# Mutating a minibinder against a GNAT family N-acetyltransferase

The target is a GNAT family N-acetyltransferase from Cytophagales.

Target sequence: MELPEKESQLVISSQIRMLNDNDKIPYNLLLDADPSKKLVDSYLSSGETYLTVIENETIGVCVLVTVNSETIEIKNLAVAENMRGQGIGTRMIKNSFQIAKQKGYKTILIATSTPNIGPLYLYQKMGFEYDYLVKHYFDSNINNYNEPLFDHGIKCNHLIVLSKRL

Starting minibinder: MKQFDLSPEEVLNQLPPEFRKKVEEHKKETGESLAKSLAEVFQENPKEGLEVFKELAKKNGVKPKSEDEALGYYHQFIMRLYYLGRQ

Folding the sequences together gives this model.
């Protein structure tokens, strides 16, 4: 009988826990998911941030922000590039479902740019459905995107918001 | 407003007159819901909108601990209006 590869054991042994005062804020991950540092700083202050950690190394981040008493949003979600493709993002999203249920939320949201096909596929597989657009989201001054953003060479104009009943 | 629970109508009724006028004109011009017109006007007027939001929050017992938290609440407030106006 052969033991699993060390990388598989490390992924299985990953810990998801809330960010505390002793943690470095993982801006490299947060800004990879959302390149507006001003916006990231604003929802870090008002939201709840969860880290995914393997052997004291932060390899994932998820920020949850309340929309109203019944609805919560995954505002930022990122996995370190060298750890992608191993189900960590799926595990982080499932953990968010559990957190939201425990807190009494009925609906969870996630949003991304309309050309961001890979994450849109993943979110739908996880039971999210397209819900509404925020048109011209990436042109808005309040969101502080300094330059045009592109996914797969397609300009990001609109935010598509997906929802899931919990 | 406890953690952004105000209805769009409650928000409108607490706005300064000139900002309220912008929202009412936007709604007439676009035919959008009140919630969506509120969201659009706040998003299109970010500096004035932030100050209007801070006064609205104060009136409703919401007191952010820092400027970053205030900006976060403001962004949440706008996104909640988009959510309410999604239909």
């Amino acid at each position: 009988m052969e033991l699993p590869e060390k990388e598989s054991q490390l992924v299985i042994s990953s810990q998801i826990r809330m960010l505390n005062d002793n943690d470095k804020i993982p801006y490299n991950l947060l800004l990879d998911a959302d390149p507006s540092k001003k916006l990231v700083d604003s929802y870090l202050s008002s939201g709840e941030t969860y880290l995914t950690v393997i052997e004291n190394e932060t390899i994932g981040v998820c920020v949850l922000v309340t929309v109203n008493s019944e609805t919560i949003e995954i505002k930022n979600l990122a996995v370190a590039e060298n750890m992608r493709g191993q189900g960590i993002g799926t595990r982080m999203i499932k953990n968010s479902f559990q957190i939201a249920k425990q807190k009494g939320y009925k609906t969870i949201l996630i949003a991304t740019s309309t050309p961001n096909i890979g994450p849109l596929y993943l979110y739908q597989k996880m039971g999210f459905e397209y819900d509404y657009l925020v048109k011209h989201y990436f042109d808005s001054n309040i969101n502080n995107y300094n330059e045009p953003l592109f996914d797969h060479g397609i300009k990001c104009n609109h935010l598509i918001v997906l929802s899931k009943r919990l | 407003m406890k953690q952004f629970d105000l209805s769009p109508e409650e928000v409108l009724n607490q706005l300064p007159p000139e900002f309220r006028k912008k929202v009412e004109e936007h709604k007439k011009e676009t035919g959008e819901s009140l919630a969506k017109s509120l969201a659009e006007v706040f998003q299109e007027n970010p500096k004035e909108g932030l100050e209007v939001f801070k006064e609205l929050a104060k009136k409703n017992g919401v007191k952010p601990k820092s400027e970053d938290e205030a900006l976060g609440y403001y962004h949440q407030f706008i996104m909640r209006l988009y959510y309410l106006g999604r239909q």

Every structure and outcome here reflects how a prediction model sees the interface, and none comes from an experiment.

## Q76Y + R80E

The mutations Q76Y + R80E are predicted to be highly deleterious compared with the parent, the best design so far, which here is the starting sequence. In the parent's helix 4, Q76 hydrogen-bonds to target S46 and rests against target V65, while R80 lies on target V67. The candidate cannot be placed reliably on the target. A bulkier side chain at 76 or the reversed charge at 80 could be responsible.

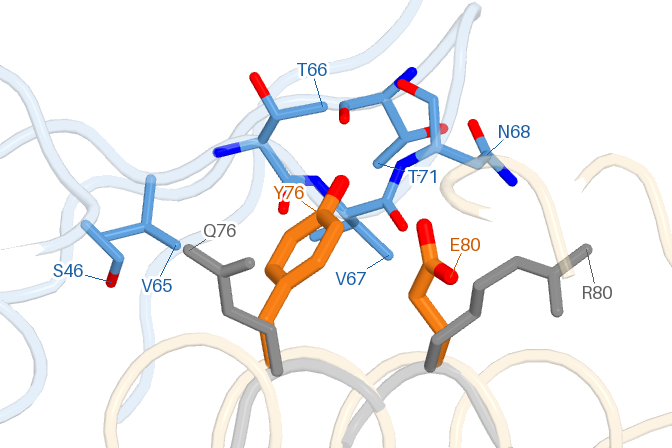
Q76Y + R80E laid onto the parent's pose, with old side chains gray, new ones orange, and target residues including S46, V65 and V67 blue. The close-ups each come from a single predicted structure, whose polar contacts are dashed; the text counts only contacts that most of the models share.

## R80V + R86G

Predicted binding is weaker with R80V + R86G. In the parent, R86 sits in the loop after helix 4, forming a salt bridge with target D131 and touching target Y132. Glycine removes that side chain, and valine shortens the one that reaches target V67. No dependable binding arrangement emerges, and the two effects cannot be separated.

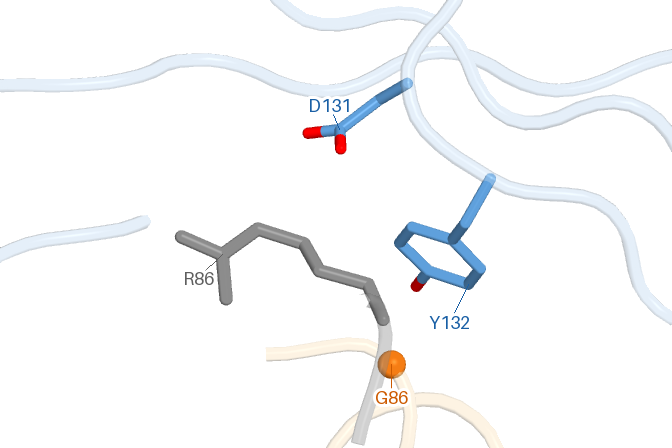
R86G beside target D131 and Y132.

## R80W

R80W is predicted to improve binding greatly, and this candidate becomes the parent. Tryptophan keeps the arginine's contact with target V67 and adds target N68, probably because its broad ring covers this patch well. Earlier in helix 4, binder E69 now meets target S46, and binder L71 meets target K38 and S42, so the benefit may extend beyond the mutated site.

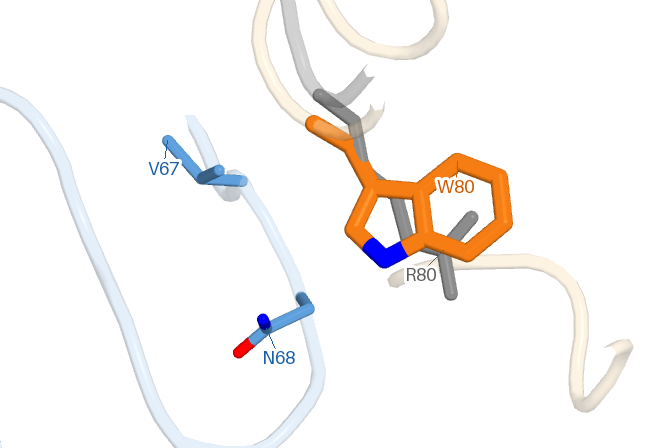
R80W with target V67 and N68.

## M79A

M79A, in helix 4, is predicted to be very harmful. The parent's methionine only grazes target V67, E73, Y132 and L159, yet with alanine the binder's placement becomes uncertain. Such light contacts do not fully explain so large an effect. The long, flexible side chain may fill a mostly nonpolar space that a methyl group leaves empty.

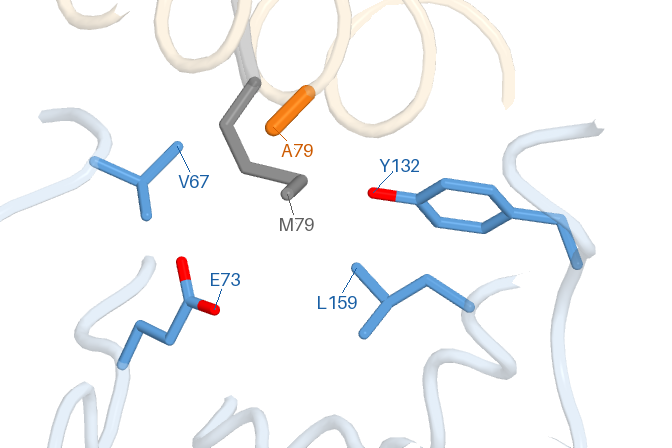
M79A amid target V67, E73, Y132 and L159.

## P46G + W80H

With P46G + W80H, predicted binding is much stronger, and both mutations pass into the new parent. Histidine retains the tryptophan's contacts with target V67 and N68 and adds a hydrogen bond to N68, suggesting that a small polar ring suits this boundary between nonpolar and polar surface.

In helix 3, P46 rests on target I142, whereas its glycine replacement only brushes I142 and neighboring N141. Binder M1 also settles against target G47, E48 and V65. Because the mutations arrive together, neither can be given the credit alone.

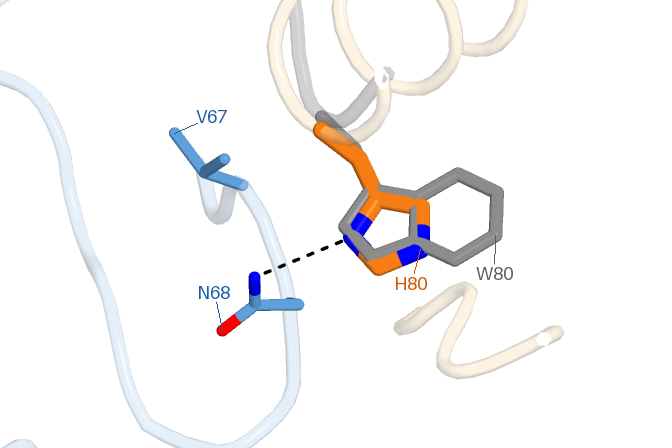
W80H with target V67 and N68.

## G46K

G46K is predicted to be neutral. Where glycine hardly reaches the target, lysine lies against target I142 and hydrogen-bonds to the backbone of both I142 and N141. Binder Q43 moves from target S140 to I142. The cost of immobilizing and partly dehydrating a lysine may cancel the new bonds, and the parent keeps glycine.

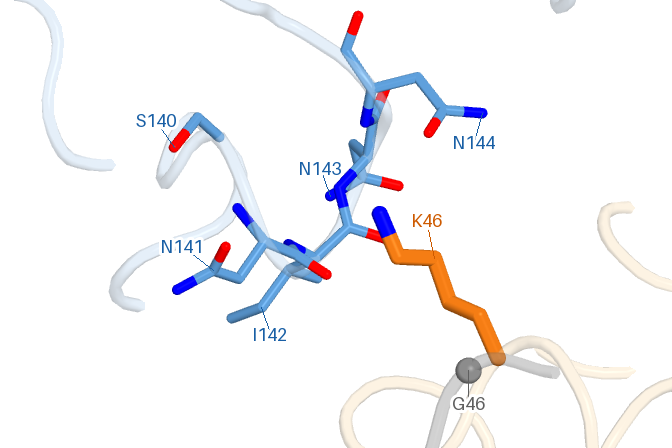
G46K next to target residues S140 through N144.

## G46R + R86L

Together, G46R + R86L are predicted to impair binding severely. Arginine adds bulk and charge near target N141 and I142, while leucine cannot reproduce the salt bridge from binder R86 to target D131. The modelled complex is too uncertain to show new contacts. Since position 46 tolerates lysine, R86L is the likelier cause, although this candidate does not isolate it.

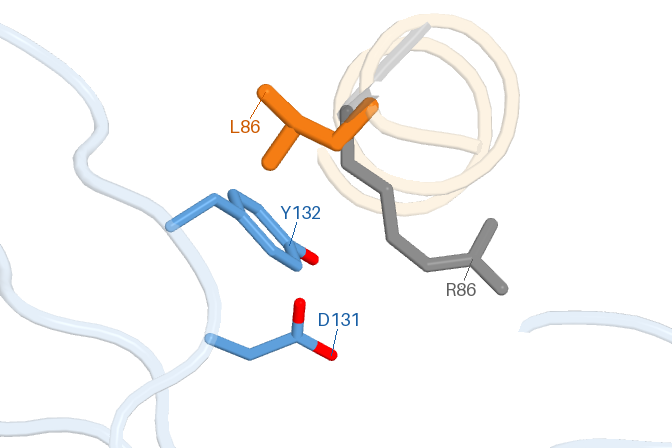
R86L laid onto the parent's pose, near target D131 and Y132.

## Y74E

Y74E is predicted to be deleterious. Both side chains reach from helix 4 to target I142, but a charged glutamate is presumably a poorer partner for isoleucine than an aromatic ring. Elsewhere, binder M1, Q3 and M79 lose touch with target E48, S69 and Y132, respectively.

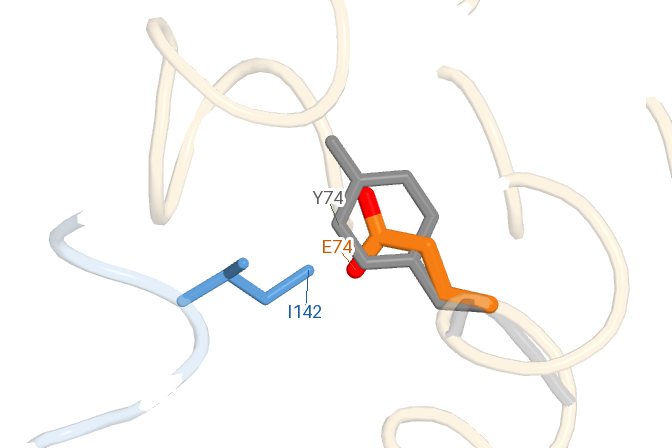
Y74E beside target I142.

## K2P + R86E

Predicted binding is far weaker for K2P + R86E. Glutamate at 86 still touches target Y132, but the salt bridge to target D131 is gone, and the two acids may repel. In the N-terminal loop, K2 skims target T66, while proline makes no lasting contact. Binder M1 leaves target G47, E48 and V65, although binder Y82 gains target Y132. The damage could come from either end of the chain.

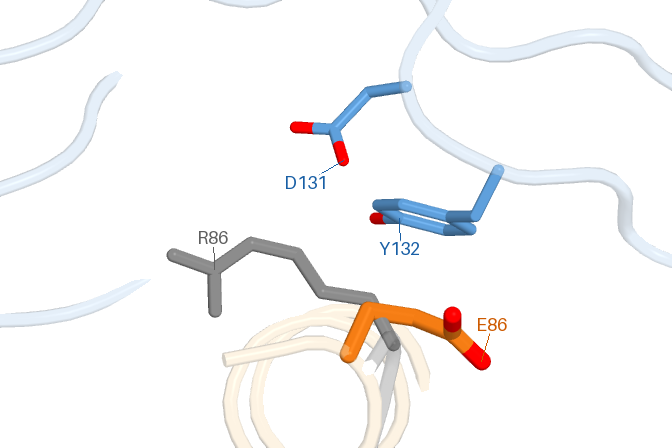
R86E with target D131 and Y132.

## H75W

H75W, in helix 4, is predicted to be harmless, with no advantage over the parent. Histidine lies against target L39 and I142. Tryptophan instead meets target Y137 and N143, hydrogen-bonding to the latter. Binder Q43 exchanges its contact with target S140 for a hydrogen bond to the backbone of target K135, and binder Y82 and Y83 gain packing. The two arrangements appear comparable, and histidine stays.

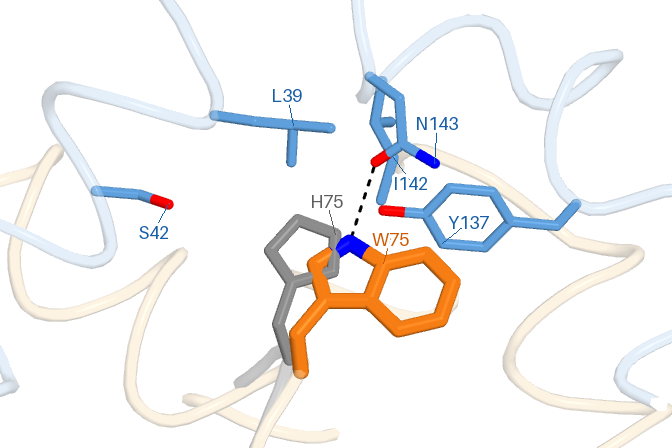
H75W among target L39, S42, Y137, I142 and N143.

## F4Y

F4Y leaves predicted binding about the same and is not kept. Either ring, in the N-terminal loop, makes only glancing contact with target V67 and N68, so the added hydroxyl seems to have little to do. Binder M1 loses target G47, E48 and V65, which suggests that those contacts are dispensable.

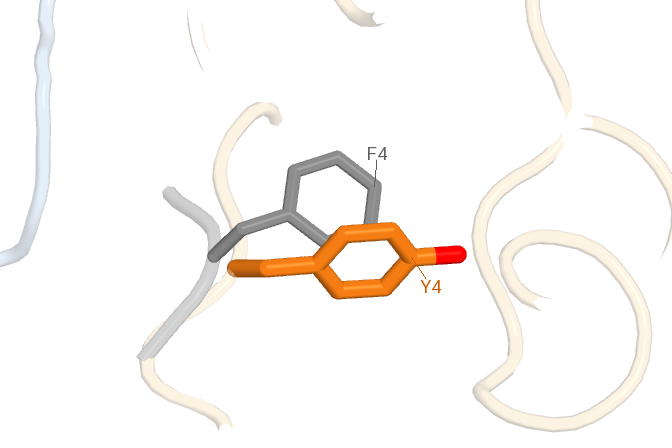
F4Y, with no target residue near enough to draw.

## M79E

M79E is predicted to be strongly deleterious. In the current parent, methionine nestles against target V67, Y132 and V161. Glutamate retains V67 and forms a salt bridge with target K75, but it also approaches the negative charge of target E73. The M1 contacts lapse here too. Taken with M79A, this suggests that the site needs nonpolar bulk, for which a salt bridge is a poor substitute.

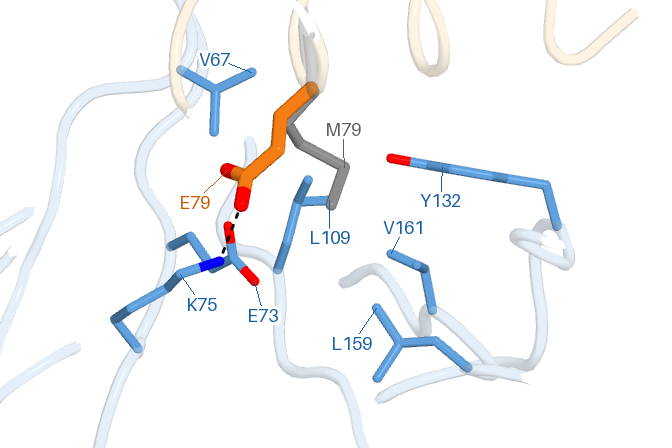
M79E among target residues including V67, E73, K75, Y132 and V161.

## G72S + Q76E

The pair G72S + Q76E is predicted to be very harmful. In helix 4, G72 lightly touches target S42 and S46, and serine adds a hydrogen bond to S42. The parent's Q76 lies against target V65 and T66 and hydrogen-bonds to target S46 and the T66 backbone, whereas glutamate holds no stable contact.

The whole binder shifts, losing the M1 contacts while its Q43, I78 and M79 engage target S140, I142 and Y137, respectively. Glutamate's inability to donate hydrogen bonds could explain the outcome, as could added bulk at 72.

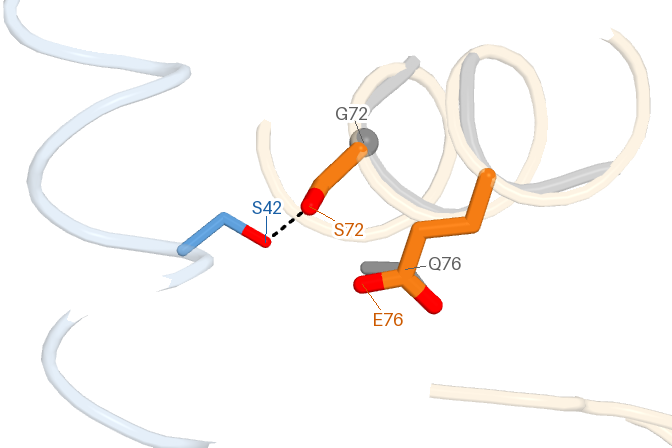
G72S + Q76E, with the parent laid onto the new pose and target S42 drawn.

## G72D

G72D is predicted to impair binding greatly. Glycine sits close to target S42 and S46, and with aspartate the model finds no convincing complex. Having no side chain may let helix 4 approach the target's helix closely. That reading also fits the candidate containing serine, though aspartate's charge could add its own penalty.

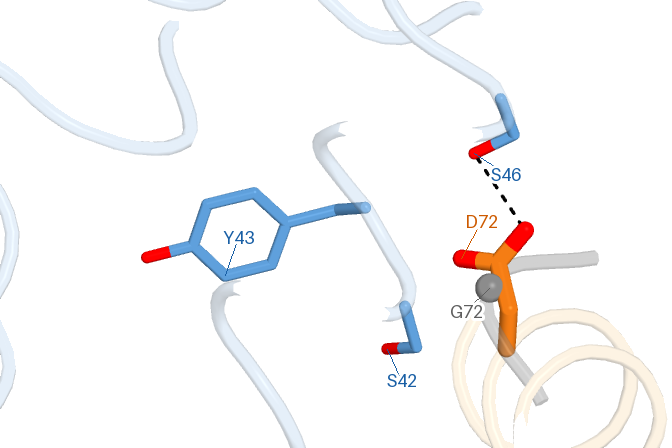
G72D near target S42, Y43 and S46.

## Y83W

The helix 4 mutation Y83W is predicted to be neutral, so tyrosine remains. Tryptophan preserves contacts with target L109 and Y132, reaches target T71, T107 and S163, and hydrogen-bonds to T71. Binder Y82 also gains target Y132, but binder R86 loses its salt bridge to target D131. These changes may offset one another, and the salt bridge is evidently not essential in every modelled setting.

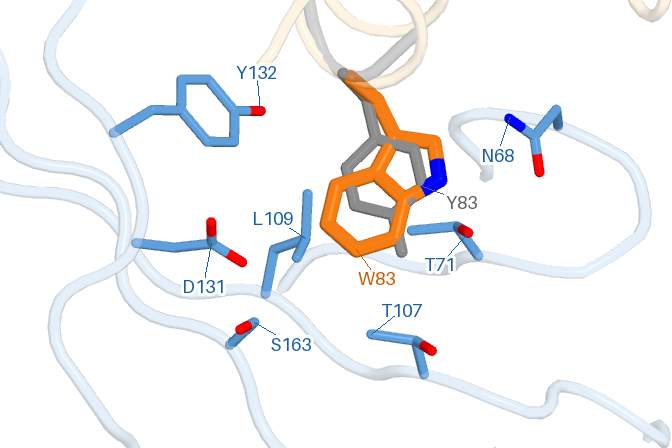
Y83W with target residues including T71, T107, L109, D131, Y132 and S163.

## Y82L

Predicted binding is essentially unchanged by Y82L, which is not adopted. Leucine reaches from helix 4 to target V134 just as tyrosine does, suggesting that nonpolar surface is sufficient here. Binder Q43 loses target S140 and binder M79 loses target Y132, without evident cost.

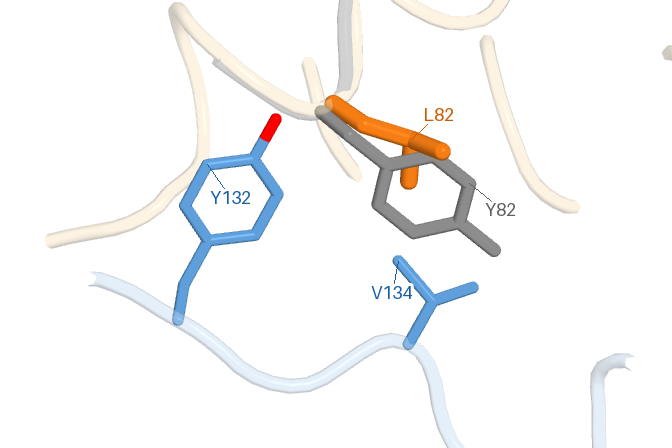
Y82L beside target Y132 and V134.

## Q3F

Q3F is predicted to be harmless but brings no gain. In the N-terminal loop, glutamine touches target T66 and S69 and hydrogen-bonds to target Y105. Phenylalanine finds no consistent partner, and binder M1 again leaves target G47, E48 and V65. As with F4Y, the inference is that these terminal contacts contribute little. The parent is retained.

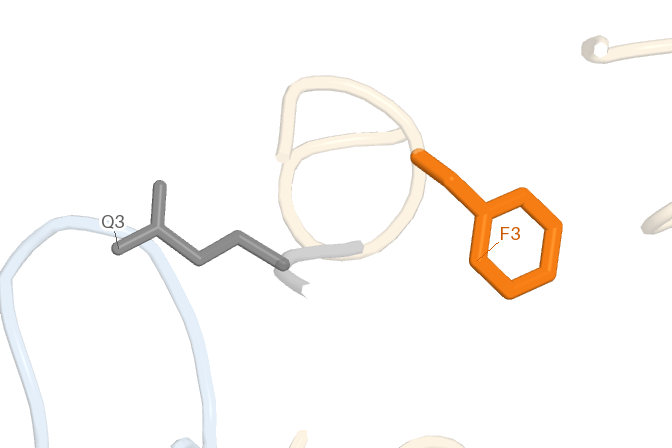
Q3F, with the parent laid onto the new pose and no target residue near enough to draw.

## K47V

K47V is predicted to be neutral and is not carried forward. Lysine in helix 3 just brushes target I142, and valine is similarly peripheral to target N141 and I142. With so little contact, the change in charge and shape probably matters little.

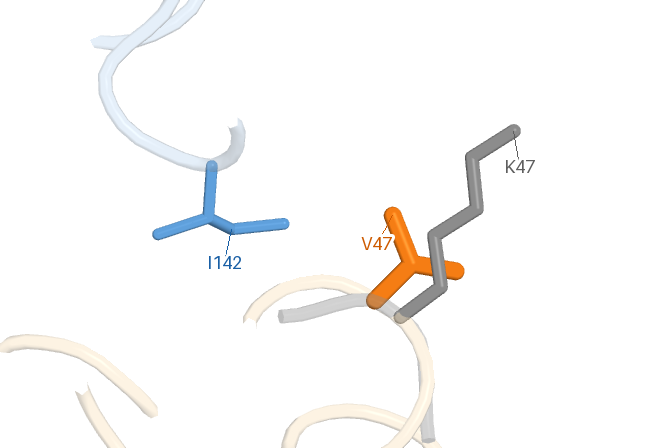
K47V near target I142.

## P46G + R80H: the resulting design

The best design overall differs from the start by P46G + R80H, with position 80 having passed through tryptophan. Its predicted binding is much stronger than that of the starting minibinder, and its interface is modelled with confidence.

Final sequence: MKQFDLSPEEVLNQLPPEFRKKVEEHKKETGESLAKSLAEVFQENGKEGLEVFKELAKKNGVKPKSEDEALGYYHQFIMHLYYLGRQ

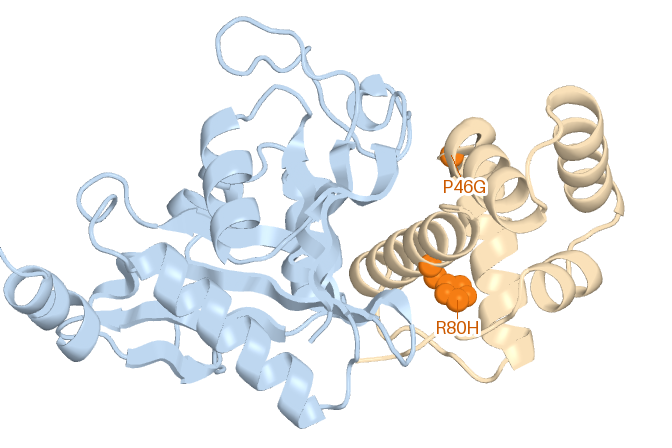
The whole final complex, with the target pale blue, the binder pale orange, and the changes P46G + R80H as orange spheres.

The predictions favor an interface carried by binder helix 4. Position 79 appears to need a sizable nonpolar side chain, such as methionine, against target V67, Y132 and V161. Position 80 favors a ring over target V67 and N68: tryptophan helps alone, and histidine does better still when paired with G46. Tyrosine is preferred to glutamate at 74, against target I142, and glycine is the safest choice at 72. The hydrogen-bonding amide of Q76 and the positive charge of R86, opposite target D131, also seem worth preserving, though both are mutated only alongside other positions.

The model is more permissive elsewhere in the binder, accepting tryptophan at 75 or 83, leucine at 82, lysine at 46 and the mutations tried at 3, 4 and 47, all without gain. It disfavors trimming M79 to alanine and introducing acidic side chains into the binding face. Every candidate with a new aspartate or glutamate, at 72, 74, 76, 79, 80 or 86, has weaker predicted binding than its parent.